An arginine on one strand of the target, the heat shock protein Hsp20 from Nitrososphaerota, lay where both chains of an antibody Fv met it. Around it were hydrophobic side chains, acidic residues and exposed backbone. Structures were computed, and so was every verdict on whether a mutation helped, hurt or preserved binding; nothing was measured.

Target (possibly a single domain): MTKDQKPQFKAREAEAKNWVYDLIKGDNQFVFVAEVPGPDDKIMVRLIDGILYVRGSGGFSKEVIIEGSNEMQISDFKYRNGVLTLKIN

Starting Fv: VH: QVQLQQSGPELVKPGVSVKISCKASGYTFTSSTIYWVKQRPGQGLEWIGWIAIRIGKTKYNEKFKGKATLTADTSSSTASMQLSSLTSEDSAVYFCARLPLDESGYWGQGTSVTVSS VL: DIVLTQSPASLAVSLGQRATISCRASESVYRDLGDYLNWYQQKPGQPPKLLIYRASNLASGIPARFSGSGSRTDFTLTINPVEADDVATYYCQQDGFREITFGSGTKLEIK

Predicted starting complex, target first:
């Protein structure tokens, strides 16, 4: 019993030390926010079948399971002050 | 340095099964998906399937359902593919590769499987 | 399934000239703000080597004489100038969807 209720839930902290992300569920969309080492041209993201992959500089590589996102894609990418923001719908 | 090290060549008889391993090092194995590719002599590349390591989710090319089974062992950082009921059509080199976004493109060295009567 | 059609199946190019290889996808490979079409070089007895990722990005350690262009369904790998070390088979590959597919390959020879 580790999952929140279906309408909205915040992302859980990544199990890896010192990596924290937020996942904000909206109406048919998600907003993902996390600290990722830059610069922005070294950041690569993919959403494949509900699995968000995040790669940053220095070998940074993380994945996040986003329930309900299997048919969605990443539609917006912003990176500012070390913080990555993704829109998913 | 990222490395995918595959098990050695296999020479087997028809009808048996073989398991090919792919040991990962130099990165966080559980934050990856490993996919497998078949290449028959002088032929192109065929995708077999992938396994998302952390959750164990798999996806198979329909052609290989019932032929290939993908597994992973996180304690040893090893992805494996079992090929069942081998025939001469299964004689090929098999590769593992890392997904997603690989600027450097990390592939195993390949494992030759020869099925002989 | 997205089908990738490469052309030509083979070509012969003089040293120092331009080689152009085409890959056409049966449907758009655009997803997650990018065209997920990659190019690989393969020599006999070796695994494929990544040249270009996401249509136009040069992979690490690959010389700038390799370049990729195109979007959605139509993609091109260009090698200019062709050198002797470029004798190989070239594959396009898409990895933007749940499934992965490869083109049938293009053999490059020096004439």
């Amino acid at each position: 019993m580790t999952k929140d209720q279906k309408p909205q839930f915040k992302a859980r902290e990544a199990e890896a030390k010192n990596w924290v992300y937020d996942l904000i569920k909206g109406d048919n969309q998600f907003v993902f926010v996390a600290e990722v080492p830059g610069p922005d041209d070294k950041i690569m993201v993919r959403l494949i079948d509900g699995i968000l992959y995040v790669r940053g500089s220095g070998g940074f590589s993380k994945e996040v399971i986003i329930e309900g996102s299997n048919e969605m894609q990443i539609s917006d990418f912003k990176y500012r002050n070390g913080v990555l923001t993704l829109k998913i719908n | 340095q990222v490395q995918l090290q595959q098990s050695g060549p296999e020479l087997v008889k028809p009808g048996v099964s073989v398991k090919i391993s792919c040991k990962a090092s130099g990165y966080t194995f559980t934050s990856s998906t490993i996919y497998w590719v078949k290449q028959r002599p002088g032929q192109g590349l065929e995708w077999i399937g992938w396994i998302a390591i952390r959750i164990g989710k798999t996806k198979y090319n329909e052609k290989f359902k019932g032929k290939a089974t993908l597994t992973a062992d996180t304690s040893s950082s090893t992805a494996s593919m079992q090929l069942s009921s081998l025939t001469s059509e299964d004689s090929a080199v098999y590769f593992c590769a890392r997904l997603p976004l690989d600027e450097s493109g990390y592939w195993g060295q390949g494992t030759s499987v020869t099925v002989s009567s | 399934d997205i089908v990738l059609t490469q052309s030509p199946a083979s070509l012969a190019v003089s040293l120092g000239q331009r080689a152009t290889i085409s890959c056409r996808a049966s449907e758009s490979v655009y997803r997650d703000l990018g065209d997920y079409l990659n190019w690989y070089q393969q020599k006999p007895g070796q695994p494929p080597k990544l040249l270009i990722y996401r249509a136009s990005n040069l992979a690490s350690g690959i010389p700038a004489r390799f370049s990729g262009s195109g979007s959605r369904t139509d993609f091109t790998l260009t090698i200019n100038p062709v050198e002797a070390d470029d004798v190989a088979t070239y594959y396009c590959q898409q990895d933007g969807f749940r499934e992965i597919t490869f083109g049938s390959g293009t053999k490059l020879e020096i004439k």

Numbering runs sequentially along each chain. Binder residues are marked VH or VL; unmarked ones, such as that arginine, Arg46, are the target's.

The first candidate changed VH leucine 101 to phenylalanine in CDR-H3, where the leucine rested on Arg46. The prediction left affinity where it was, and the starting design stayed. The ring also reached Tyr53 and Arg55, to no evident benefit.

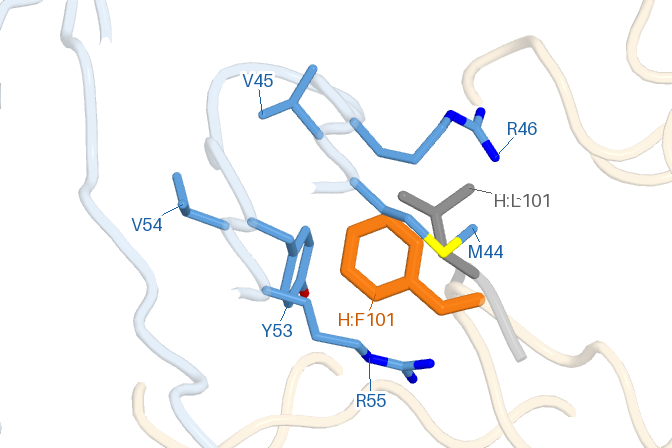
VH leucine 101 to phenylalanine near Arg46, Tyr53 and Arg55, with the old side chain gray, the new one orange and the target blue. Throughout, dashed lines are the polar contacts of just the one model drawn; the text goes by what most predictions agree on, which may be fewer bonds.

Next came VH serine 31 to glycine (CDR-H1) with VL aspartate 32 to methionine (CDR-L1). The serine hydrogen-bonded to the Ser61 backbone; the aspartate lay against Arg46 and bonded to the backbones of Leu47 and Ile74. This variant was predicted to bind far less strongly and was dropped. It could not be placed reliably, perhaps because neither new side chain could make those bonds.

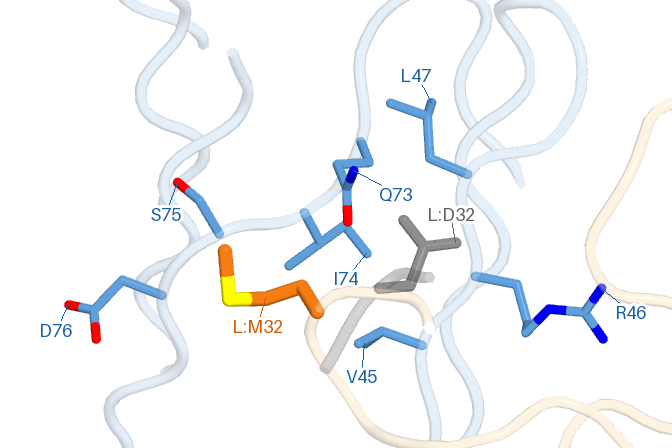
VL aspartate 32 to methionine, overlaid on the earlier pose near Arg46, Leu47 and Ile74.

Another candidate paired VH serine 31 to tyrosine, at the same Ser61 contact, with VL glycine 96 to alanine, in CDR-L3 at the fringe of Arg46. The modelled hold on the target tightened, making this the best design so far. The tyrosine lay against Ser61 and Lys62, and the alanine's backbone hydrogen-bonded to Arg46. Either could have supplied the gain.

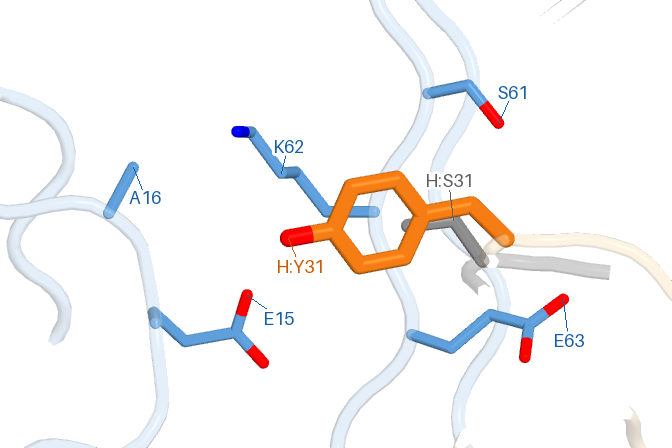
VH serine 31 to tyrosine beside Ser61, Lys62 and Glu63.

VH alanine 52 to tryptophan (CDR-H2) was combined with VL tyrosine 53 to phenylalanine (framework). The alanine grazed Ile51 and Tyr53, and the tyrosine rested on Met44. The computed effect was strongly unfavorable, and the pair was discarded. The phenylalanine kept Met44, and the tryptophan packed on Ile51 and bonded to Tyr53 and Glu63. However, VH Ile55 lost Ile51 and VH Tyr31 lost its packing on Ser61, suggesting that the bulky ring displaced its neighbors.

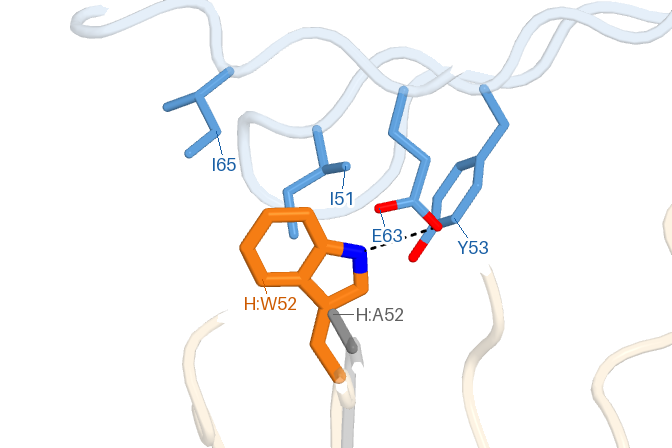
VH alanine 52 to tryptophan among Ile51, Tyr53 and Glu63.

VH tyrosine 31 to phenylalanine, against Ser61 and Lys62, came with VL phenylalanine 97 to proline, a CDR-L3 position skimming Ile48. Predicted affinity fell steeply, and neither was kept. No dependable pose emerged. Proline may have distorted the loop beside VL Ala96, though the missing hydroxyl could also have mattered.

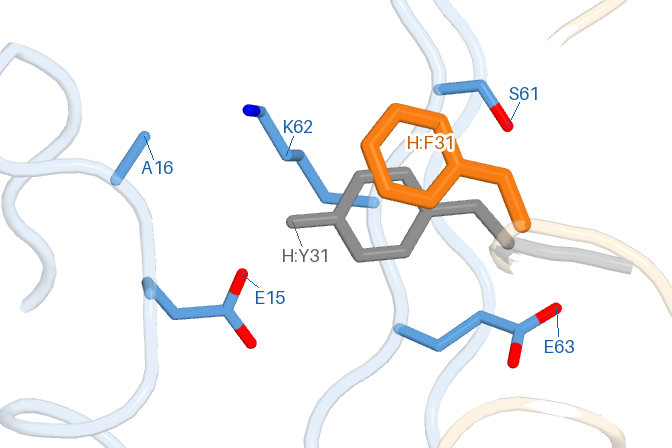
VH tyrosine 31 to phenylalanine, superimposed on the earlier pose near Ser61 and Lys62.

VL aspartate 32 to asparagine was tried alone. Besides its backbone bonds, the aspartate now formed a salt bridge with Arg46. The variant was expected to bind less strongly and was set aside. Asparagine kept the backbone bonds but not the bridge, and VL Ala96 lost its bond to Arg46. Although VL Asp95 picked up a bridge to that arginine, the charge at VL 32 appeared to matter.

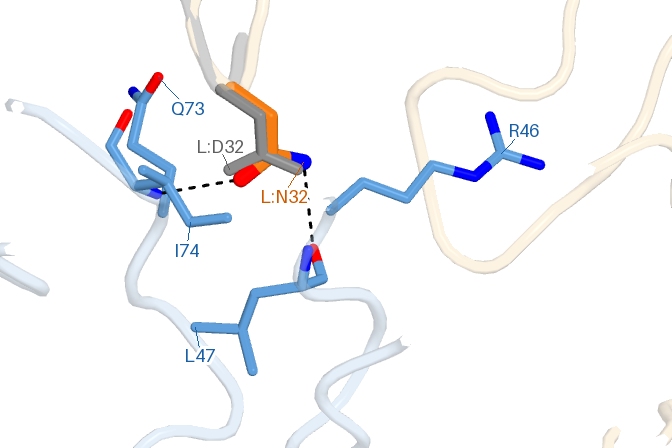
VL aspartate 32 to asparagine beside Arg46, Leu47, Gln73 and Ile74.

The next mutations were VH tryptophan 50 to tyrosine and VH aspartate 102 to tyrosine. The CDR-H2 tryptophan covered Asp49 and Ile51, while the CDR-H3 aspartate by now only brushed Met44. The modelled grip loosened greatly, so both were rejected. VH Tyr50 bonded to Asp49, and VH Tyr102 reached Arg55 and Ser61. These contacts apparently could not replace the tryptophan's packing and those that VL Asp32 and VL Ala96 lost with Arg46.

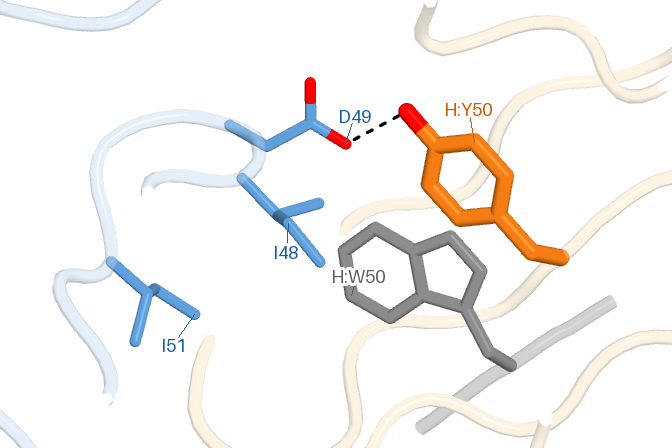
VH tryptophan 50 to tyrosine near Ile48, Asp49 and Ile51.

VH isoleucine 55 to valine was then joined with VH leucine 101 to phenylalanine. The CDR-H2 isoleucine sat on Ile51 and Ile65, and the leucine on Arg46, Tyr53 and Arg55. The calculated effect was favorable, and this became the best design so far. Valine kept both hydrophobic partners, while the phenylalanine hardly met the target, just grazing Met44. The contacts did not explain the gain.

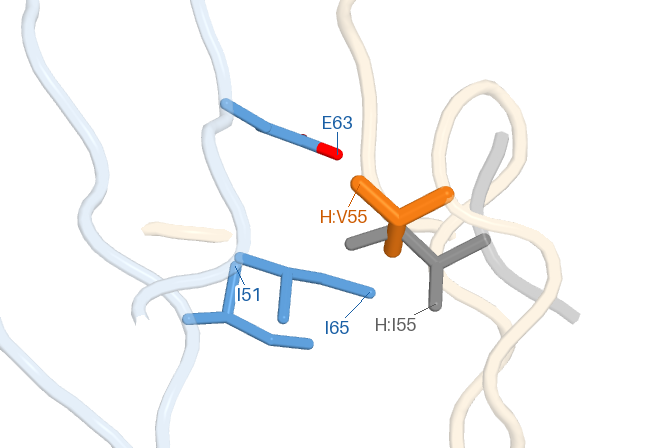
VH isoleucine 55 to valine beside Ile51 and Ile65.

VH proline 100 to leucine altered a CDR-H3 residue lying on Tyr53 and Arg55. Affinity came out higher in the prediction, and the mutation was carried forward. Leucine nestled against Arg46, Ile48 and Tyr53, while VH Phe101 gained Val45 and VH Glu103 bridged to Arg55. It probably filled a nonpolar patch better, and removing proline may have let the loop settle.

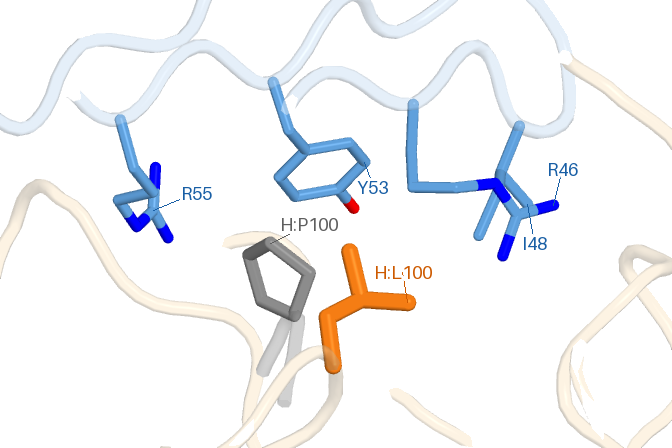
VH proline 100 to leucine among Arg46, Ile48, Tyr53 and Arg55.

VH leucine 100 to lysine followed, at the same Arg46, Ile48 and Tyr53 patch. This variant was predicted to bind much more weakly, so leucine remained. Lysine found no stable partner, and the new contacts of VH Phe101 and VH Glu103 vanished. A positive charge likely suited neither the nonpolar surface nor the nearby arginines.

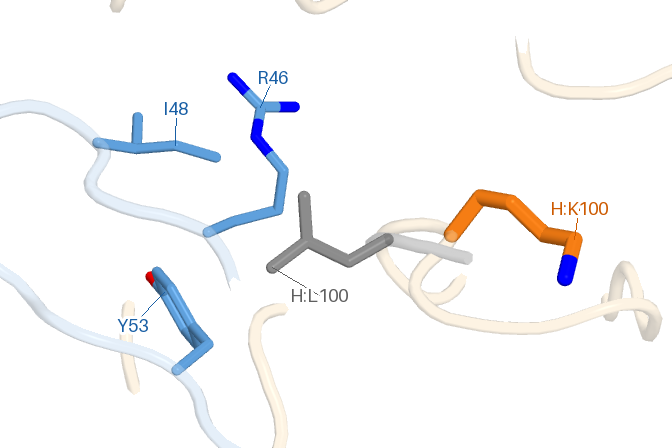
VH leucine 100 to lysine near Arg46, Ile48 and Tyr53.

VH phenylalanine 101 to leucine accompanied VL arginine 31 to tyrosine. The ring by now spanned Met44, Val45, Arg46 and Arg55; the CDR-L1 arginine bonded to the Met72 backbone and leaned on Gln73. The computed hold slackened, and both were dropped. Leucine touched Arg46, Tyr53 and Arg55 but not Met44 or Val45, and tyrosine kept only Gln73. Either loss could have been responsible.

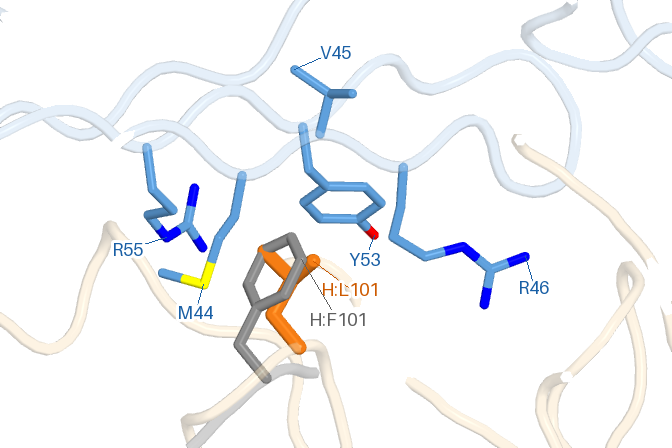
VH phenylalanine 101 to leucine near Met44, Val45, Arg46 and Arg55.

VL aspartate 32 to tryptophan replaced the residue linking Arg46 with the Leu47 and Ile74 backbones. The predicted effect was severely unfavorable, and aspartate stayed. The model gave no trustworthy pose; a large, uncharged ring presumably could not fit this polar niche.

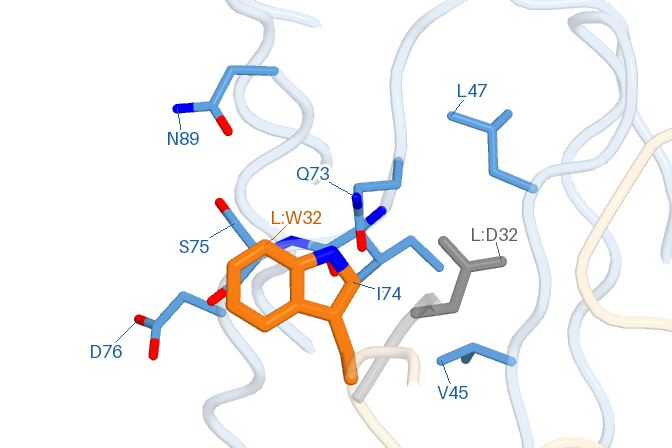
VL aspartate 32 to tryptophan, laid onto the earlier pose near Leu47, Gln73 and Ile74.

VH phenylalanine 101 to glutamate put an acid where the ring had covered Met44, Val45, Arg46 and Arg55. Modelled affinity declined, and the mutation was not retained. Glutamate bridged to Arg55, but VH Glu103 lost its own bridge there. The candidate seemingly gave up packing merely to exchange one ion pair for another.

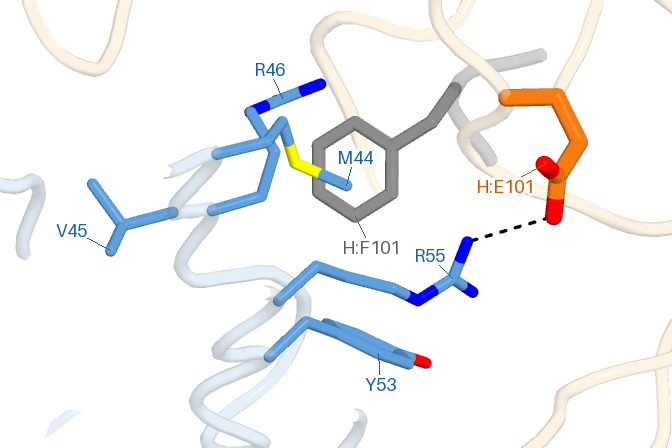
VH phenylalanine 101 to glutamate beside Met44, Val45, Arg46 and Arg55.

VL aspartate 32 to glutamate, at the Arg46 bridge, was paired with VL leucine 33 to glutamate, where leucine lay across Ser75, Asp76 and Phe77. The variant was expected to bind far less strongly and was abandoned. VL Glu32 kept the bridge and the Leu47 bond but lost the bonds to Ile74 and Gln73, while VL Glu33 only skimmed Phe77. Extra length, lost packing and repulsion from Asp76 may all have contributed.

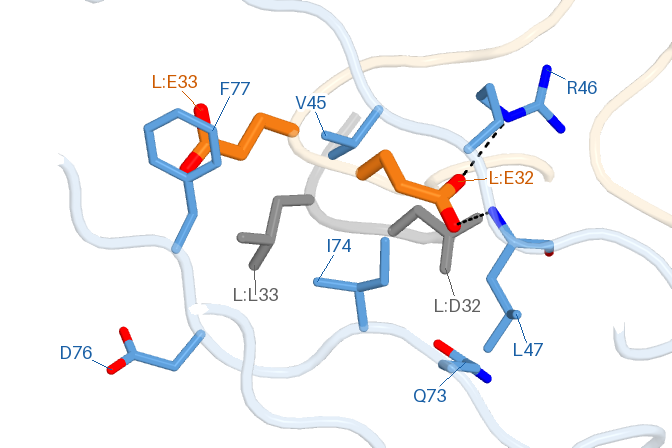
VL aspartate 32 to glutamate and VL leucine 33 to glutamate near Arg46, Ile74, Asp76 and Phe77.

VH serine 32 to asparagine (CDR-H1) came with VH lysine 57 to arginine (CDR-H2). The serine scarcely reached Glu63; the lysine touched Ile51 and held Asp49 by both side chain and backbone. The predicted hold was essentially unchanged, and the best design so far stood. Asparagine remained peripheral, and arginine kept Ile51 and the backbone bond without the salt bridge, which may therefore have contributed little.

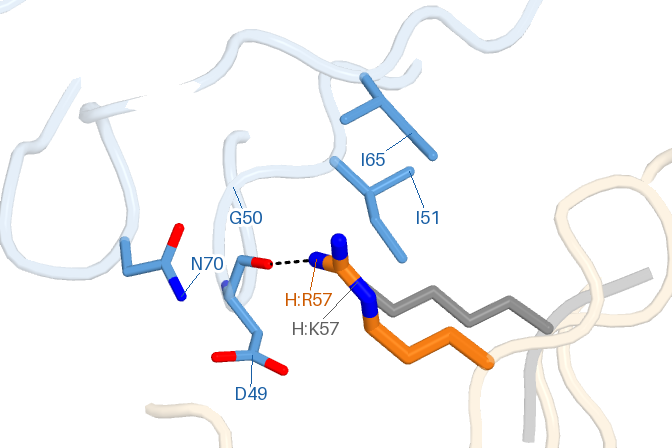
VH lysine 57 to arginine near Asp49, Ile51 and Asn70.

VH arginine 54 to glycine was combined with VL arginine 98 to alanine. The former, in CDR-H2, now only grazed Lys17 and Glu63; the latter, in CDR-L3, bridged to Asp49 and Glu71 and bonded to the Asn70 backbone. The computed effect was about neutral, and neither was adopted. Alanine retained only packing on Asp49, but VH Lys59 formed a bridge to that residue, possibly compensating.

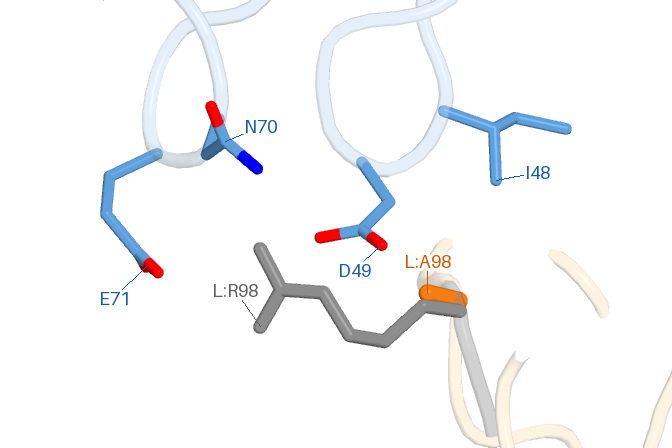
VL arginine 98 to alanine beside Asp49, Asn70 and Glu71.

The best design overall carried VH Tyr31, VH Val55, VH Leu100, VH Phe101 and VL Ala96. It was predicted to bind far better than the start, with a confidently modelled interface.

Final Fv: VH: QVQLQQSGPELVKPGVSVKISCKASGYTFTYSTIYWVKQRPGQGLEWIGWIAIRVGKTKYNEKFKGKATLTADTSSSTASMQLSSLTSEDSAVYFCARLLFDESGYWGQGTSVTVSS VL: DIVLTQSPASLAVSLGQRATISCRASESVYRDLGDYLNWYQQKPGQPPKLLIYRASNLASGIPARFSGSGSRTDFTLTINPVEADDVATYYCQQDAFREITFGSGTKLEIK

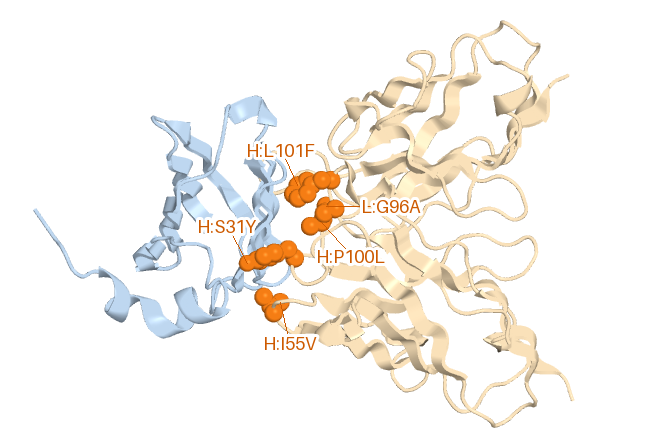
The final complex, with the target pale blue, the binder pale orange and side chains differing from the start as orange spheres.

The predictions favored a binder built around Arg46 and the backbone nearby. At VL 32 they preferred aspartate, short and charged enough to pair with Arg46 while bonding to Leu47 and Ile74; every candidate replacing it fared worse. In CDR-H3 they favored nonpolar cover: leucine at VH 100 over Ile48 and Tyr53 and, in that setting, phenylalanine at VH 101 toward Met44 and Val45. The favored design also placed VH Trp50 and VH Val55 on Ile51, VL Leu33 on Phe77, VH Tyr31 on Ser61 and the VL Ala96 backbone on Arg46, though none of these was tested alone.

Salt bridges to Asp49 and Glu71 looked more negotiable. The predictions argued against lysine at VH 100, glutamate at VH 101 and bulk or lost charge at VL 32. Less certainly, since they came in pairs, they disfavored a large ring at VH 52, an acid at VL 33 and proline at VL 97.